# Nanobody variants against a Fictibacillus cytosolic protein

The target is a cytosolic protein from Fictibacillus.

Target sequence: MDDQHLYTQALESVENARKAIEDAQGSNNPSEFQQAKQLLEQAHERVQQMRQTDGLSETQAQKLFHAHEHLRHLQETTNAIEATRYE

Starting nanobody, numbered sequentially along its chain: EVQLLESGGGLVQPGGSLRLSCAASGFTFRFFFMSWVRQAPGKGPEWVSGIWGSTGTTYYADSVKGRFTISRDNSKNTLYLQMNSLRAEDTAVYYCARSPYFFNVREFDYRGQGTLVTVSS

Computed backbone of the complex, before any changes:
Amino acid sequence: MDDQHLYTQALESVENARKAIEDAQGSNNPSEFQQAKQLLEQAHERVQQMRQTDGLSETQAQKLFHAHEHLRHLQETTNAIEATRYE
Amino acid sequence: EVQLLESGGGLVQPGGSLRLSCAASGFTFRFFFMSWVRQAPGKGPEWVSGIWGSTGTTYYADSVKGRFTISRDNSKNTLYLQMNSLRAEDTAVYYCARSPYFFNVREFDYRGQGTLVTVSS
Repeated sequence: MDDQHLYTQALESVENARKAIEDAQGSNNPSEFQQAKQLLEQAHERVQQMRQTDGLSETQAQKLFHAHEHLRHLQETTNAIEATRYE
Repeated sequence: EVQLLESGGGLVQPGGSLRLSCAASGFTFRFFFMSWVRQAPGKGPEWVSGIWGSTGTTYYADSVKGRFTISRDNSKNTLYLQMNSLRAEDTAVYYCARSPYFFNVREFDYRGQGTLVTVSS
């Protein structure tokens, strides 16, 4: 497995998690929401791992930074939804 | 409970084709990266192919690129593997697997019972 595949998959995992959260928001289903949160946590870990990798191009580093910022926003939104809908 | 049930295996001659199916239940199928993993007799598991639920982006091991096609139908909770130009080395039990970390066969959290594919003259 090469570093370009890992980089691409890290970015794809962010989009997958974003869509899962978006879909789970509308469902009012705690099980779907918990599964989507699991995906979000895993995407965050993958992106953070890739940001620590030597040899990233400037463009790749910038995209990972933006992905990390998106994940941070998604986490804040998810925490707010959990606090108001599932407690 | 998470359940994955593979089907479509069988005996086929070299150069032949098979289509594998995997019926999924007990989880929100469209959310998860899904993979096919195979295990030949006396060997360890080998990741074959994977596909994202949201984007549909596909990935293949070098040994199967150009011959195998992974797909999914999220409305039917079903994963597929179209296998063409089969070779003796493709003989294995094929498993459908759910994994939060694609490409890492040791981190699959669930897999099915498998379906046997035998490629022989």

All structures and mutation effects here come from computational prediction, not from measurement.

## The CDR2 and CDR3 sides

Q: The binder's T55, in CDR2, hydrogen-bonds to target E12 and rests against E15. What does T to R at position 55 do?

A: Predicted affinity is much lower, and the starting design remains the baseline. The variant cannot be placed reliably on the target. Arginine looks like a natural partner for glutamates, but it may be unable to reproduce threonine's short-range hydrogen bond.

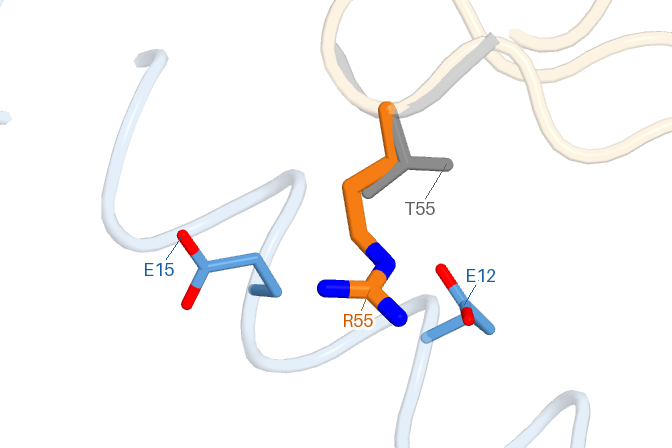
T to R at position 55, overlaid on the baseline pose, with the old side chain in gray, the new one in orange and target E12 and E15 in blue. In every panel, a dashed line is a polar contact in that particular model; the text counts only contacts that most of the models share.

Q: F33 in CDR1 has no steady contact, while Y101 in CDR3 lies against target Q42 and R46 and hydrogen-bonds to E45. What about F to Y at position 33 with Y to G at position 101?

A: This variant comes out ahead in the prediction and becomes the baseline. Y33's hydroxyl bonds to target Q9, G101 only grazes that residue, and the binder's F102 shifts from Q9 to R46. The new bond, a freer loop or both could be responsible.

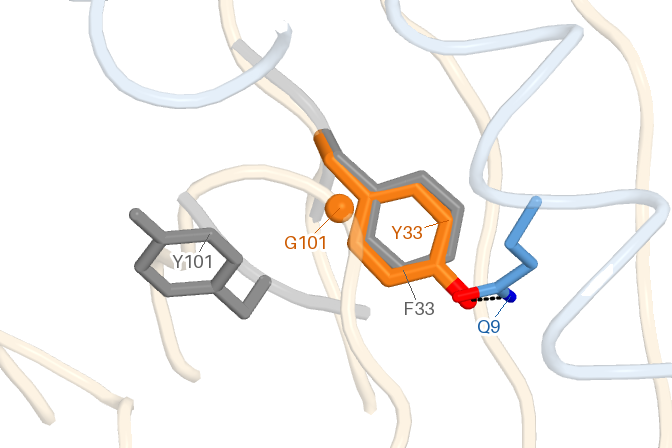
Y to G at position 101 and F to Y at position 33 near target Q9, with the old binder overlaid on the new pose.

## CDR1 and the acidic patch

Q: The binder's R30, in CDR1, forms salt bridges with target D23 and E32. How does R to F at position 30 fare?

A: It falls far behind in the prediction, with no dependable binding arrangement. A neutral ring cannot pair with carboxylates, which probably explains the loss.

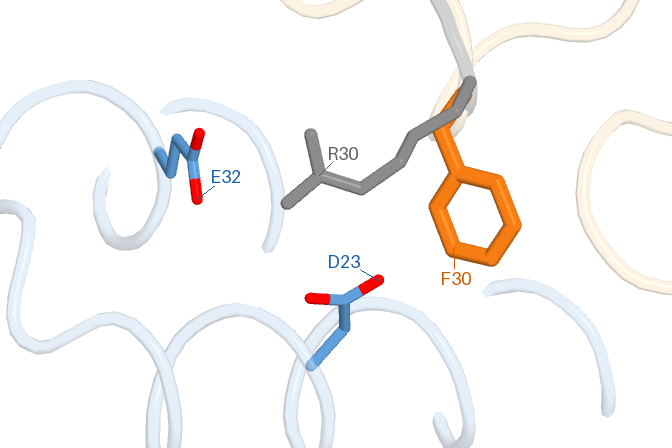
R to F at position 30, overlaid on the baseline pose beside target D23 and E32.

Q: Take the same salt-bridging R30, along with CDR3's P100, which brushes target Q42. What follows from R to D at position 30 and P to Q at position 100?

A: Predicted affinity drops sharply, and the binder's placement is uncertain. Aspartate would face like charges on target D23 and E32, so repulsion is plausible, though losing the proline may also contribute.

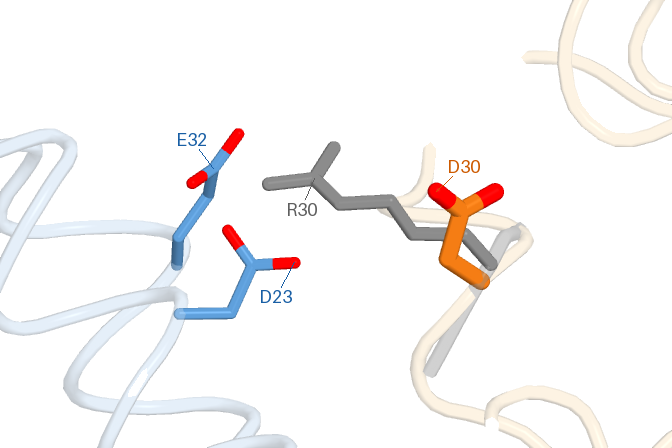
R to D at position 30, overlaid on the baseline pose beside target D23 and E32.

Q: F32 in CDR1 sits against target L39. What happens with F to I at position 32?

A: The prediction puts this variant far behind and settles on no clear pose. Isoleucine is still hydrophobic, so the site may depend on the ring's reach and flat shape.

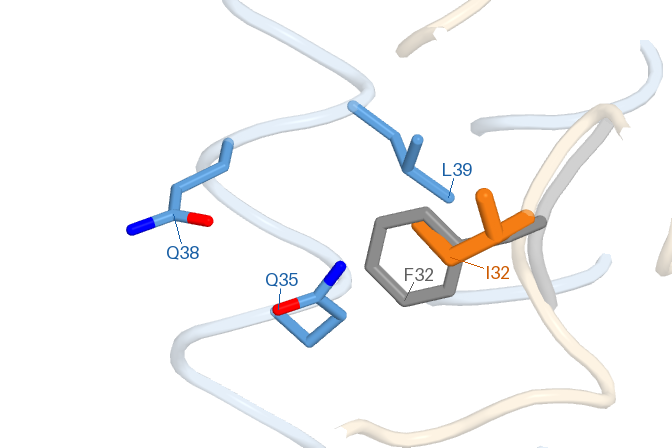
F to I at position 32, with target Q35, Q38 and L39.

## Around the edges of the site

Q: In CDR3, F103 touches target M1, H5 and Q9. Where does F to R at position 103 leave the design?

A: Predicted affinity is about the same, and the baseline stays. R103 finds no lasting partner, which suggests that the ring's contacts near the target's N-terminus add little overall.

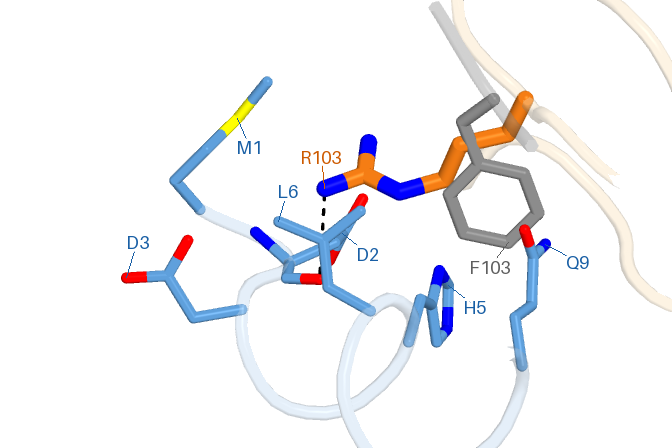
F to R at position 103, with target residues including M1, H5 and Q9.

Q: In CDR1, F27 grazes target Q35, while T28 leans on E32 and hydrogen-bonds to Q35 through backbone and side chain. What comes of F to N at position 27 with T to F at position 28?

A: Predicted affinity is far lower, and no trustworthy complex emerges. Phenylalanine lacks threonine's bonding hydroxyl, and removing the ring at position 27 may unsettle the loop. Neither mutation can be blamed individually.

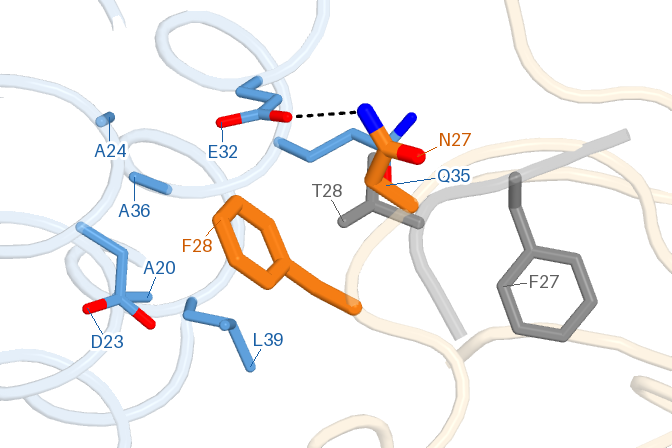
T to F at position 28 and F to N at position 27, with target residues including E32 and Q35.

Q: The binder's T55 now bonds to target E12 and touches E15 and N16, while its P100 just reaches Q42. What about T to W at position 55 and P to L at position 100?

A: The pair comes out roughly level in the prediction and is not kept. W55 spreads across target E12, E15, N16 and K19, and L100 meets Q38 and Q42. The binder's W52 and Y59 gain hydrogen bonds to target E12, while T57 loses its bond there and S54 loses its backbone bond to N16. Gains and losses seem to cancel, and bulk alone is unlikely to explain the earlier result with R55.

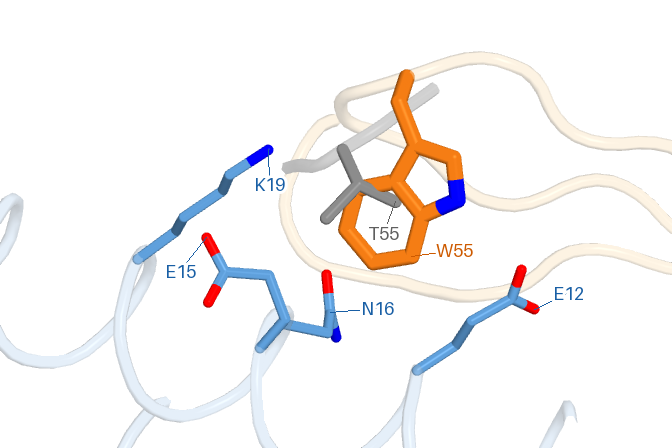
T to W at position 55, with target E12, E15, N16 and K19.

## The loops around target Q9

Q: CDR3's F102 lies against target R46, and F103 against M1, H5 and Q9. What is the effect of F to G at position 102 with F to N at position 103?

A: Predicted affinity is much higher, and both mutations enter the baseline. G102 hardly reaches target R46, while N103 hydrogen-bonds to Q9. A smaller, more polar loop may suit this polar surface, although the share of each mutation is unknown.

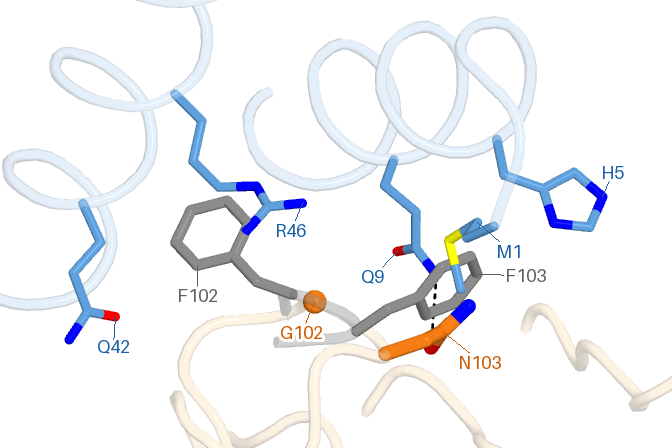
F to N at position 103 and F to G at position 102, with target M1, H5, Q9, Q42 and R46.

Q: In CDR2, T55 still bonds to target E12, and Y59 rests on Q9. How does the design respond to T to N at position 55 and Y to A at position 59?

A: It lands far behind in the prediction. Neither new residue holds a contact, and hydrogen bonds vanish from binder Y33 and W52 to target Q9, and from T57 to E12. The spread of losses suggests that one or both original residues help position their neighbors.

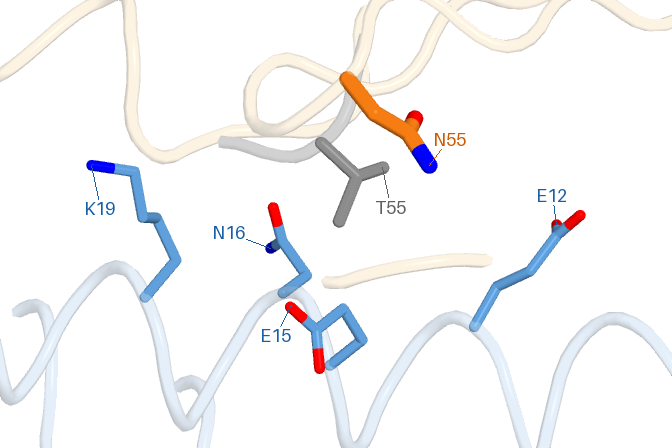
T to N at position 55, with target E12, E15, N16 and K19.

Q: S99 in CDR3 makes no regular contact with the target. What does S to G at position 99 do?

A: Predicted affinity is higher, so G99 joins the baseline. It makes no steady contact either, but binder F32 gains contact with target Q38, and a backbone bond from G102 to Q9 replaces the bond from N103. Glycine may act indirectly by letting the loop settle differently.

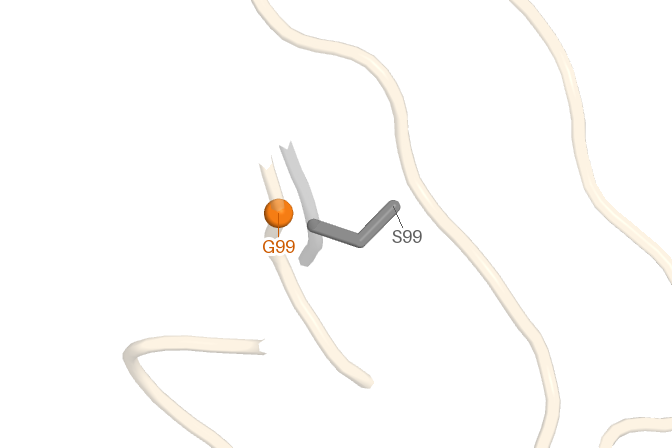
S to G at position 99, with no target residue close enough to be drawn.

## The loops around target N16 and D23

Q: CDR1's F31 nestles among target A20, D23, E32, Q35 and L39, with a backbone hydrogen bond to N16. What about F to Y at position 31?

A: The variant comes out far behind in the prediction. Y31 keeps those contacts and adds hydrogen bonds to target D23 and E32, while the binder's E107 loses its salt bridge to R46. The local contacts do not explain the drop, though the hydroxyl may be costly to bury beside acids already paired with binder R30.

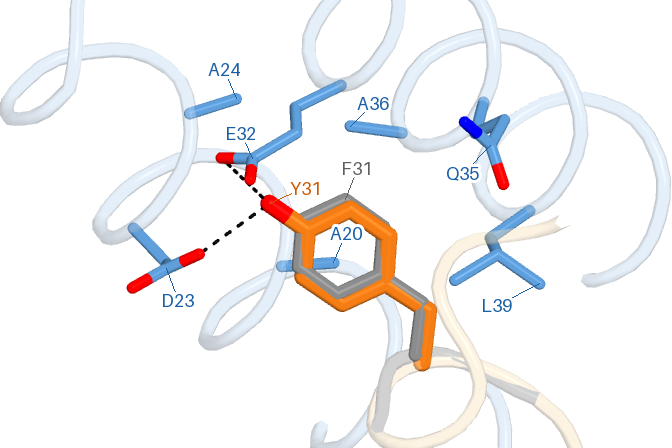
F to Y at position 31, with target residues including A20, D23, E32 and L39.

Q: In CDR2, S54 has a backbone bond to target N16 and touches K19, while Y59 lies on T8 and Q9. What follows from S to D at position 54 with Y to F at position 59?

A: Predicted affinity falls steeply. The modelled complex is too uncertain to show whether the added charge, the missing hydroxyl or their combination is responsible.

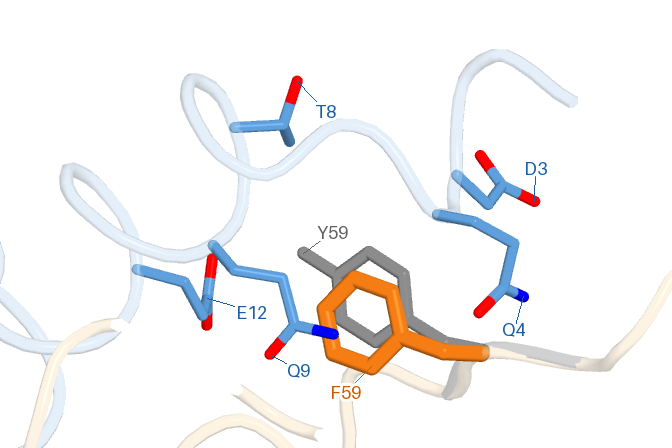
Y to F at position 59, overlaid on the baseline pose near target residues including T8, Q9 and E12.

Q: Starting again from binder S54 against target N16 and K19, what does S to D at position 54 do alone?

A: Predicted affinity is lower, though less severely than with the pair. D54 touches target K19 without forming a salt bridge and loses N16, while binder T55 loses its packing against E12. Small, neutral serine seems to fit better, and the comparison suggests that F59 adds to the pair's loss.

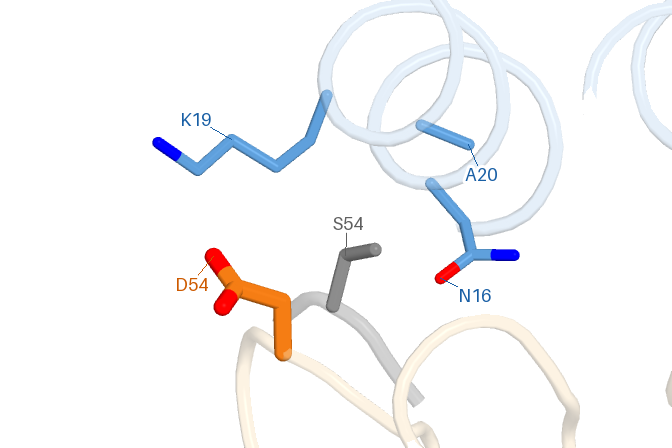
S to D at position 54, with target N16, K19 and A20.

Q: The binder's R30 pairs with target D23 and E32, and D109 in CDR3 skims Q38. How do R to Y at position 30 and D to M at position 109 fare?

A: They leave the variant far behind in the prediction, without a well-defined pose. The lost positive charge is again a likely cause, but M109's effect cannot be separated from it.

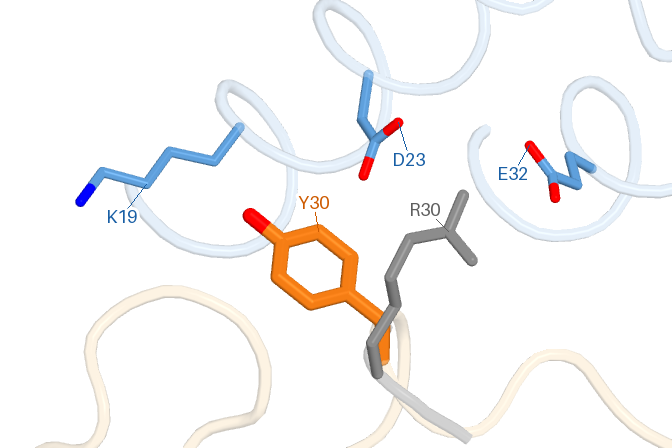
R to Y at position 30, overlaid on the baseline pose with target K19, D23 and E32.

Q: The binder's F31 sits between target A20 and L39, and its F32 contacts Q35, Q38 and L39. What happens with F to Y at both positions 31 and 32?

A: Predicted affinity is much lower. Y31 adds a hydrogen bond to target E32 and Y32 bonds to Q35, but Y32 lacks the Q38 contact and binder T28 slips off E32. The new bonds apparently fail to repay the cost of accommodating the hydroxyls.

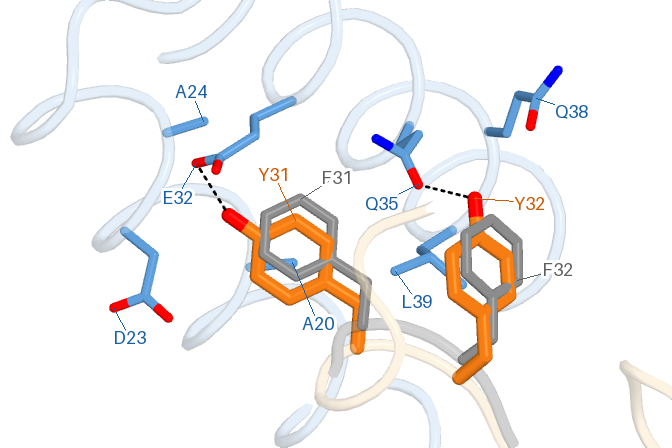
F to Y at positions 31 and 32, with target residues including E32, Q35, Q38 and L39.

Q: The binder's R30 and F31 both meet target D23 and E32. What comes of R to S at position 30 with F to Y at position 31?

A: The prediction ranks this variant far behind the baseline. Y31 bonds to target E32, but S30 has no stable contact. Binder T28 loses its contact with E32, F32 with Q38, and W52 its bond to Q9, while framework W47 picks up target M1. A tyrosine hydrogen bond seems a poor substitute for arginine's salt bridges.

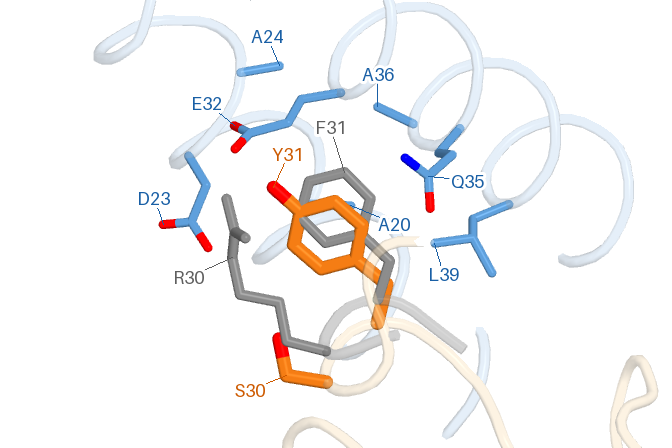
F to Y at position 31 and R to S at position 30, with target residues including D23 and E32.

## The whole interface

The best design carries F to Y at position 33, S to G at 99, Y to G at 101, F to G at 102 and F to N at 103. Its predicted affinity is much higher than the starting design's, and its interface is modelled with confidence.

Final sequence: EVQLLESGGGLVQPGGSLRLSCAASGFTFRFFYMSWVRQAPGKGPEWVSGIWGSTGTTYYADSVKGRFTISRDNSKNTLYLQMNSLRAEDTAVYYCARGPGGNNVREFDYRGQGTLVTVSS

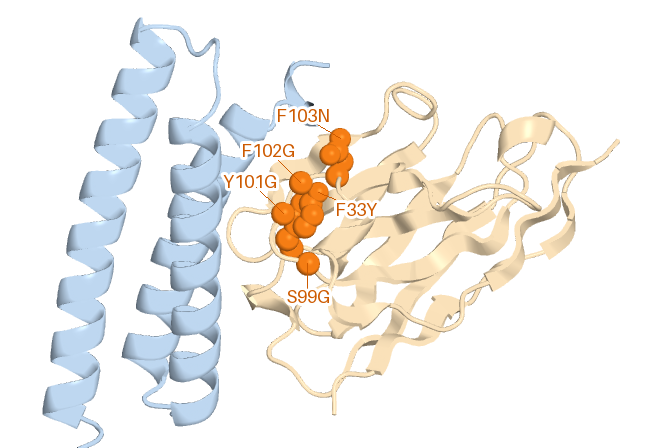
The final complex, with the target in pale blue, the binder in pale orange and side chains that differ from the start as orange spheres.

In CDR1, the predictions favor arginine at position 30 against target D23 and E32, and phenylalanines at 31 and 32 against the surface around L39. Beside them, threonine at 28 supplies hydrogen bonding to target Q35.

In CDR2, they favor small hydroxyl-bearing residues, with S54 at target N16, and T55 and T57 at E12. The binder's aromatic W52 and Y59 cover the area around target Q9. Tryptophan at 55 is tolerated, at least alongside leucine at 100.

In CDR3, they favor a glycine-rich loop over the aromatic one. The binder's G101 and G102 make backbone bonds to target R46 and Q9 respectively, and its acidic E107 pairs with R46.

The predictions argue against removing the binder's positive charge at 30, and against tyrosine at 31, isoleucine at 32, aspartate at 54 or arginine at 55. On this target, an extra hydrogen bond or a nearby opposite charge does not by itself mean higher predicted affinity.